Engineer: The target is an aminoacyl tRNA synthase complex protein: MRIIKAIRNAKRLEKENAELRKAIEEALQDLQDTECPLGVRALSASIRLERALEKDSEELQLNRIQKK

The starting design is a 79-residue minibinder: ELEEVKKKVAKPLASLASASGGDAVPVLLKVISLALQIIRRIIRDNNRNSSSDGHDPRSLLKIVIVVLKELREFLEKLQ

The predicted pose of the binder on its target:
Amino acid sequence: MRIIKAIRNAKRLEKENAELRKAIEEALQDLQDTECPLGVRALSASIRLERALEKDSEELQLNRIQKK
Amino acid sequence: ELEEVKKKVAKPLASLASASGGDAVPVLLKVISLALQIIRRIIRDNNRNSSSDGHDPRSLLKIVIVVLKELREFLEKLQ
Repeated sequence: MRIIKAIRNAKRLEKENAELRKAIEEALQDLQDTECPLGVRALSASIRLERALEKDSEELQLNRIQKK
Repeated sequence: ELEEVKKKVAKPLASLASASGGDAVPVLLKVISLALQIIRRIIRDNNRNSSSDGHDPRSLLKIVIVVLKELREFLEKLQ
């Protein structure tokens, strides 16, 4: 089952890579927007990254449970 | 203070740069979590008039931007 799981993980990483790149790019744009107050920039960027981490963390937790 | 943050960032970034294959995901998530930690510190310091325990929020902002740019570059490499 390890080979099938590795293949599935690789395909999922390719799809999730685009979502992660978007979240990081948008967070960078937020942080570098000098027309917004620093607190607003930081809050917006944190929300984007938190959502991306939540999605990937769920997948990692499921894999860890199945690995047992 | 600022040096502590730079030191905290250096090792995870080095691990990210050397990570490849299936082990990259845990390192990637750790680096993103570290960036979040710094951003939350920026929010806290920005909301407080603190001078003794805080860093200049703009200095922390520069560090997190560097971390996020390294993450972006790493993800482009994985394509």

Where do they meet?

Analyst: The binder's second and third helices lie against target helices, covering a hydrophobic strip that includes L20, I24, L28, L31, L38, A42, L49 and L53. Binder R40 and R72 form salt bridges with target E50 and E25. All structures and binding effects here are computed from modelled interfaces, not measured.

Engineer: What does R40E/P57Y/L61F/L78E do to the binder?

Analyst: It is predicted to be very harmful, with no reliable pose. Binder R40 loses the charge that pairs with target E50, and aromatics replace the residues resting on target L38. Repulsion or crowding could be responsible.

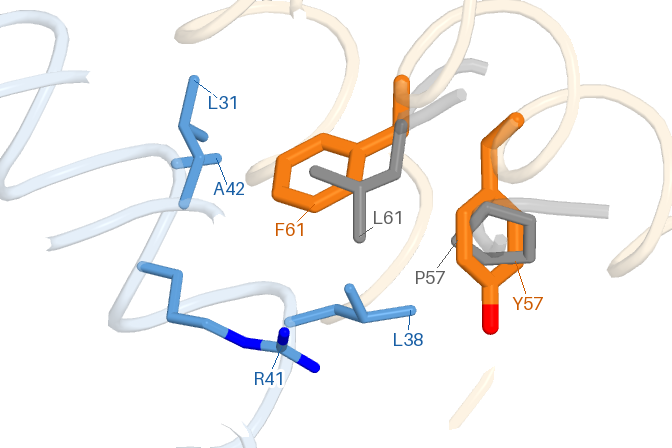
Binder L61F and P57Y by target L31, L38, R41 and A42, with old side chains gray, new ones orange and target residues blue. Here and below, any dashes link polar atoms that lie close in one sampled model; the text counts only contacts that most of the models share.

Engineer: And L28R/N46S?

Analyst: The prediction is harmless but no better, so the start remains the running best. Binder R28 packs on target L20, which leucine only grazes, and pairs with target D56. These contacts don't explain the lack of gain.

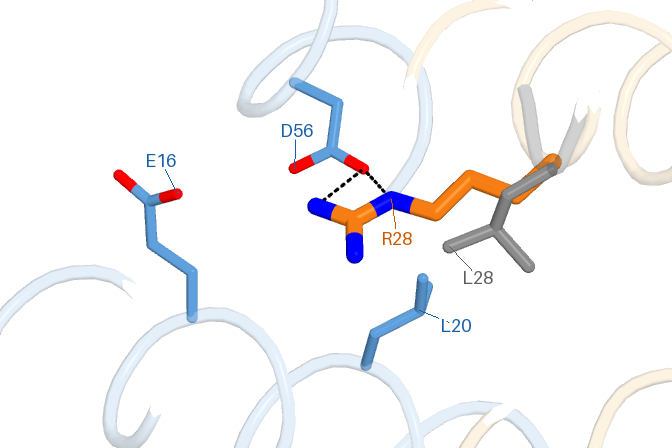
Binder L28R with target E16, L20 and D56.

Engineer: How does R40K/L68N/L75Y fare?

Analyst: It is predicted to do great harm, leaving the pose uncertain. Lysine keeps the charge, so stronger suspects are the polar asparagine replacing binder L68 against target I24, L28 and L49, and the bulky tyrosine.

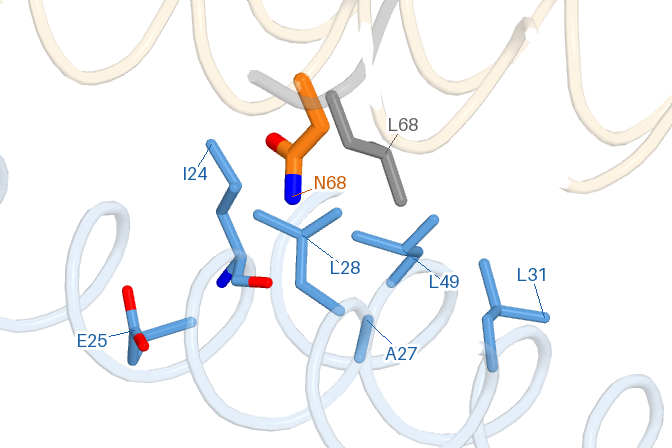
Binder L68N, laid onto the earlier pose, with target I24, L28 and L49.

Engineer: What about K7R/V25M/G54R?

Analyst: Harmless in the prediction, and not kept. Neither new arginine settles on the target. Binder V25 packs on target L13, whereas methionine only brushes L13 and E16.

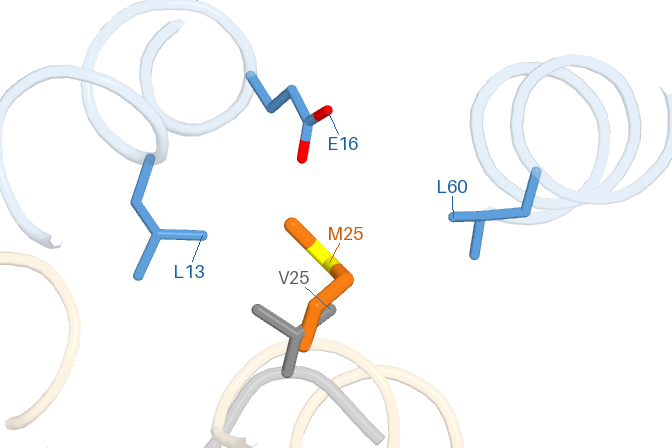
Binder V25M with target L13, E16 and L60.

Engineer: And L28K/L75M/L78F?

Analyst: That is predicted to be neutral. Binder M75 covers target N17, L20 and R21 as leucine does. The backbone hydrogen bond from 75 to target N17 goes, but binder K28 makes a hydrogen bond there, perhaps compensating.

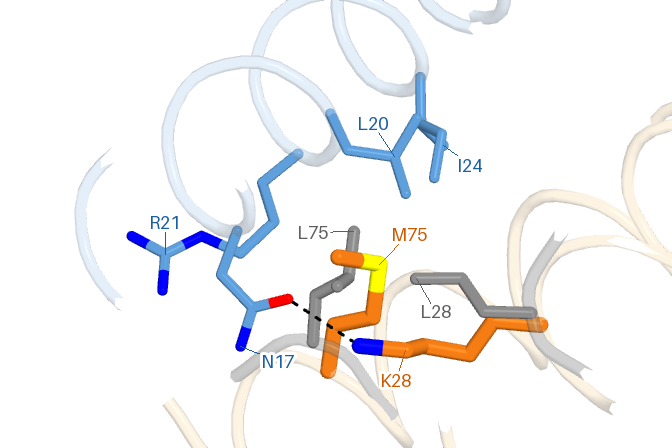
Binder L75M and L28K with target N17, L20, R21 and I24.

Engineer: What happens with V25A/L29E/L68I?

Analyst: The predicted harm is large, and no dependable pose emerges. Alanine offers target L13 less surface, glutamate replaces a leucine touching target L60, and isoleucine reshapes the contact with target I24, L28 and L49. Any could contribute.

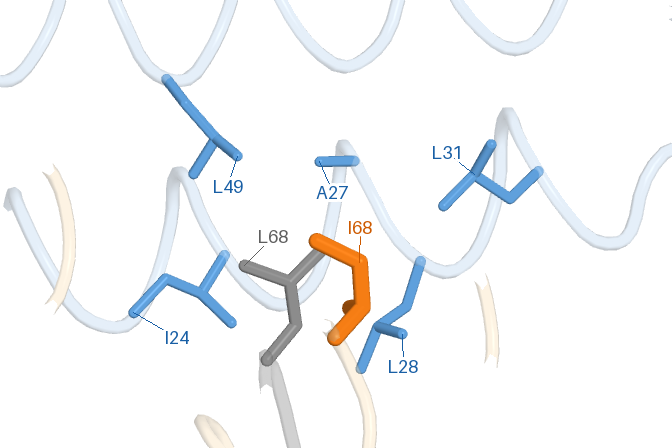
Binder L68I with target I24, L28 and L49.

Engineer: What comes of E1N/N46A/P57A?

Analyst: It is predicted to be helpful and becomes the running best. The contacts don't show why: binder N1 has no steady partner, and the alanines only skim target G39 and L38. Alanine favors helices, so the benefit may lie within the binder.

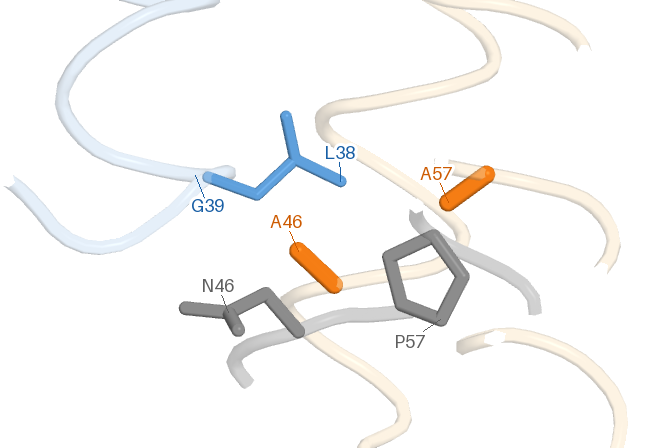
Binder N46A and P57A with target L38 and G39.

Engineer: On that design, A57L/R72N/L75Y?

Analyst: Very harmful, by prediction, with no trustworthy pose. Asparagine cannot reproduce binder R72's salt bridge to target E25, and the other changes add bulk near target L38 and L20. Their effects can't be separated.

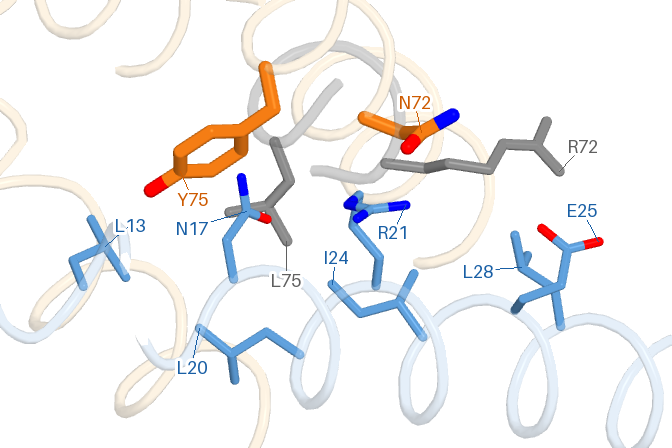
Binder L75Y and R72N, laid onto the earlier pose, with target N17, L20, R21, E25 and L28.

Engineer: How about G21L/A57D/I65L/E76I?

Analyst: This round is predicted to be harmless, without displacing the running best. Binder L21 reaches target L13 and D57 packs on target L38. Leucine at 65 keeps target L31 but trades target L28 for Q32, so contacts partly just shift.

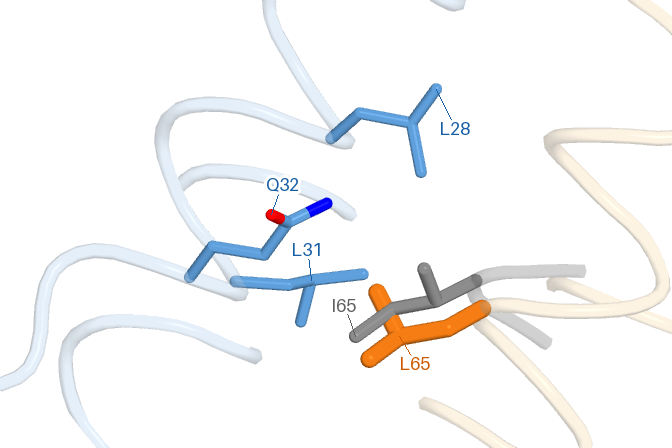
Binder I65L with target L28, L31 and Q32.

Engineer: And V25M/L29K/L36I?

Analyst: These are predicted to be helpful and are carried forward. Binder L29 only grazes target L53, but lysine packs its hydrocarbon stem there and forms a salt bridge with target E16. Binder M25 also meets E16, while I36 keeps target L49 and E50 and releases S46. The charge pair is a plausible, unisolated contributor.

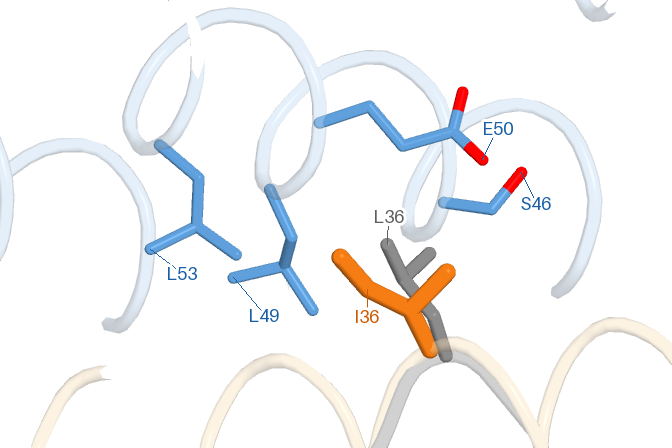
Binder L36I with target S46, L49, E50 and L53.

Engineer: What does I42V/L61Y/L75Y do?

Analyst: It is predicted to be severely harmful. Binder V42 loses target A42, yet Y61 adds hydrogen bonds to target R41 and the L31 backbone, and Y75 adds target I24. The contacts hardly explain such a drop, though every round with L75Y so far fares badly.

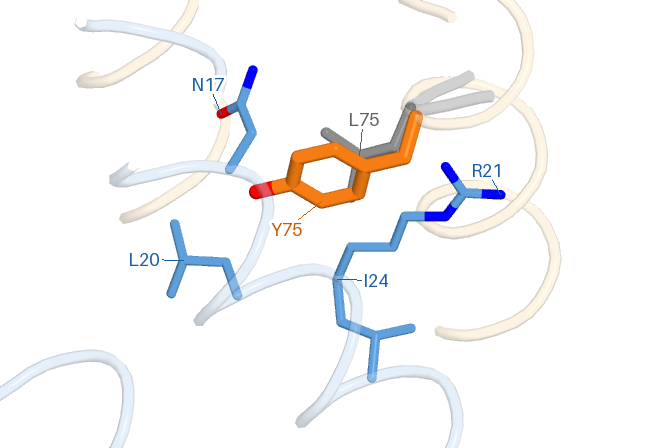
Binder L75Y with target N17, L20, R21 and I24.

Engineer: And I36K/R40A/A57N/L61K?

Analyst: The prediction is very harmful. Binder A40 gives up the salt bridge to target E50. Binder K61 loses target L31 and brings positive charge close to target R41, which probably adds repulsion to poorer packing.

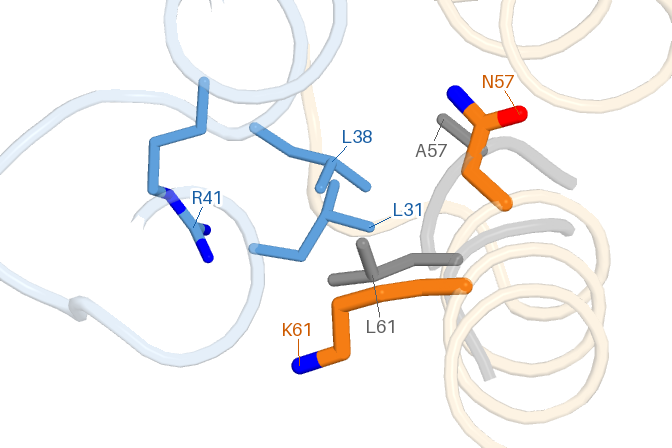
Binder L61K and A57N with target L31, L38 and R41.

Engineer: How does I39L/T75L's reverse at 75, that is I39L/L75T, turn out?

Analyst: It is predicted to be helpful, giving a new running best. Binder L39 keeps target A42 and S46 and adds L31 and A45, so leucine may fill this hollow better. Binder T75 makes a backbone hydrogen bond to target N17 but packs only on R21, and the bridge from binder R72 to target E25 lapses.

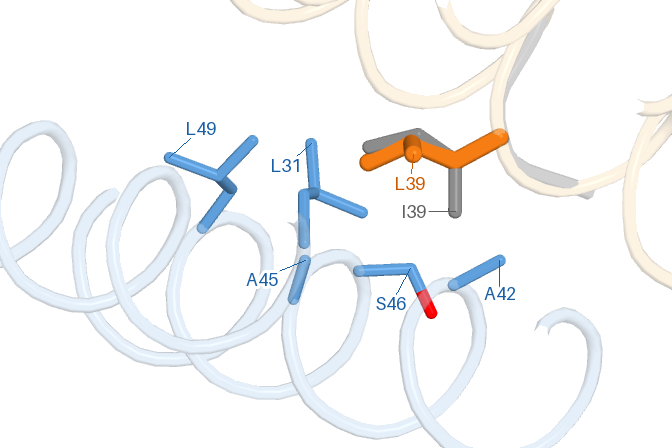
Binder I39L with target L31, A42, A45, S46 and L49.

Engineer: What about L28E/R40L/R58I?

Analyst: The predicted effect is strongly harmful. The binder adopts a different pose, with E28 pairing with target R21 and I58 lying on target L28, L31 and Q32. Binder L40 touches target E50 but cannot pair with its charge, which may help unseat the earlier arrangement.

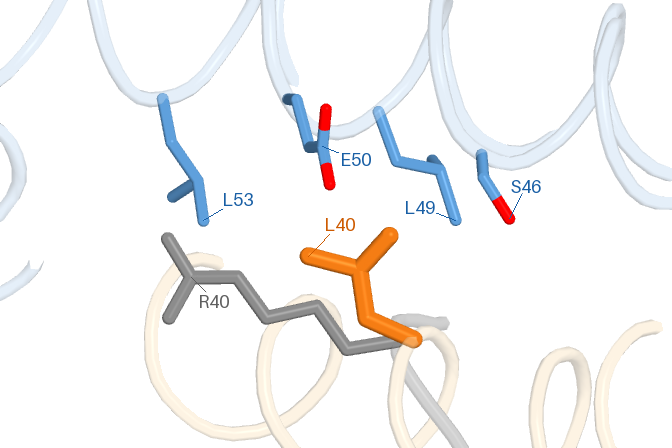
Binder R40L, with the old binder laid onto the new pose, by target S46, L49, E50 and L53.

Engineer: And K29N/I42V?

Analyst: That is predicted to be harmful. Binder N29 retains target L53 but loses L20 and the salt bridge to E16, while V42 loses target L38. Both shorter side chains probably give up useful reach.

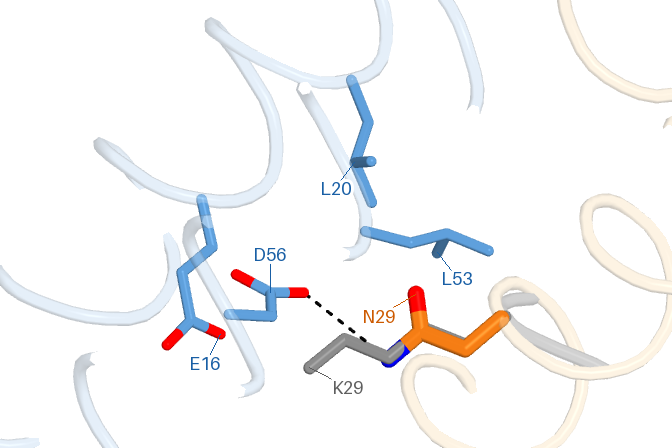
Binder K29N with target E16, L20, L53 and D56.

Engineer: What comes of M25F/T75V?

Analyst: Harmful, the predictions say. Binder F25 shifts from target E16 and N17 to L13 and L20, and binder K29 switches from target E16 to D56. With valine at 75, the backbone hydrogen bond to target N17 disappears. Either change could be the cause.

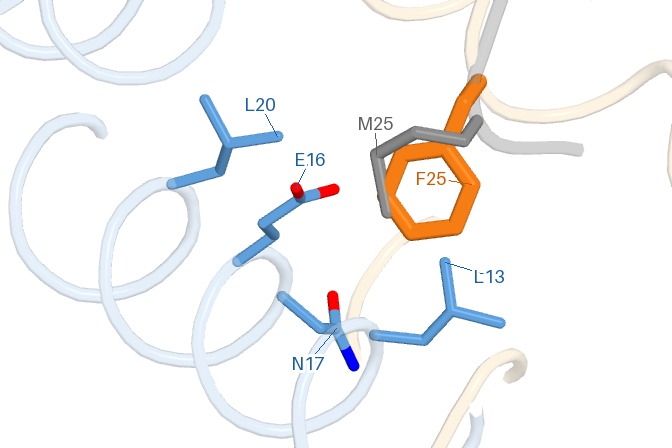
Binder M25F with target L13, E16, N17 and L20.

Engineer: And D53S/T75L?

Analyst: It is predicted to be harmless, with no gain to keep. Binder 53 has no steady target contact, and L75 regains packing on target N17 and L20. Since leucine does about as well as threonine, I39L probably drives the earlier improvement.

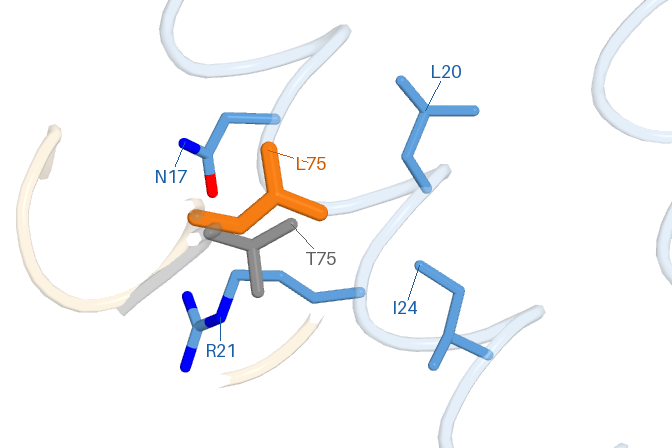
Binder T75L with target N17, L20, R21 and I24.

Engineer: How does D53M/I65D/L68Y fare?

Analyst: It is predicted to be highly harmful, and the pose is unresolved. Aspartate puts charge where binder I65 meets target L31, and tyrosine may crowd target I24 and L28, which binder L68 covers.

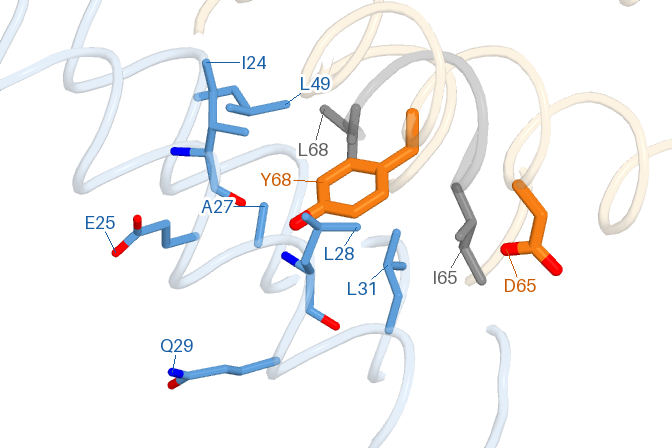
Binder L68Y and I65D, laid onto the earlier pose, with target I24, L28, L31 and L49.

Engineer: And K7R/L28A/I32T/T75L?

Analyst: This is predicted to be helpful and is kept. Binder A28 withdraws from target L20, while T32 preserves isoleucine's contacts with target L20, L49 and L53. Binder L75 again covers target L20, and K29 gains a bridge to target D56. K7R and T75L each appear in neutral rounds, so the smaller residues at 28 and 32 may ease the fit.

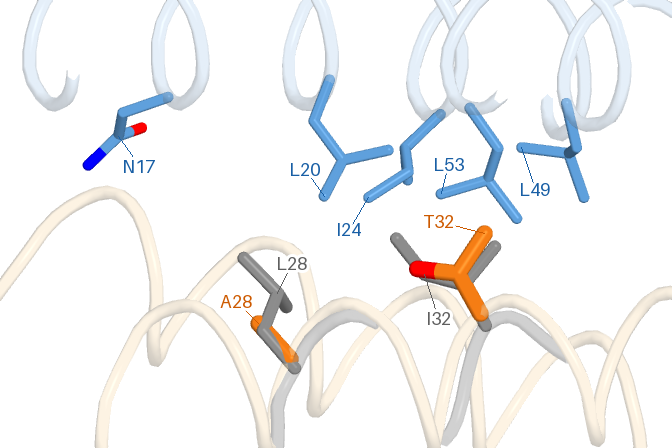
Binder I32T and L28A with target L20, I24, L49 and L53.

Engineer: Which design is best overall?

Analyst: That one, predicted to be far better than the start, with a confidently modelled interface: NLEEVKRKVAKPLASLASASGGDAMPVAKKVTSLAIQILRRIIRDANRNSSSDGHDARSLLKIVIVVLKELREFLEKLQ

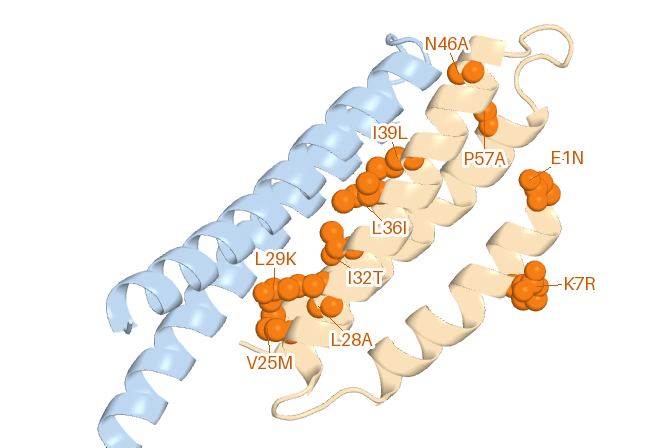
The final complex, with the target pale blue, the binder pale orange and side chains differing from the start as orange spheres.

Engineer: So what does this target want?

Analyst: The predictions favor aliphatic side chains along its hydrophobic strip: binder L39 against target L31, A42 and A45, I36 on target L49, I42 and L61 on target L38, and I65 and L68 on target L28. Binder 75 takes leucine, methionine or threonine, and the compact A28 and T32 suit the area near target L20.

At the edges they favor positive charge facing the target's acids: binder K29 for E16 and D56, R40 for E50, and probably R72 for E25. They disfavor stripping the charge from binder 29 or 40, placing charged or polar residues at 61, 65 or 68, and aromatics at 61, 68 or 75, though each of those warnings comes from changes made in combination.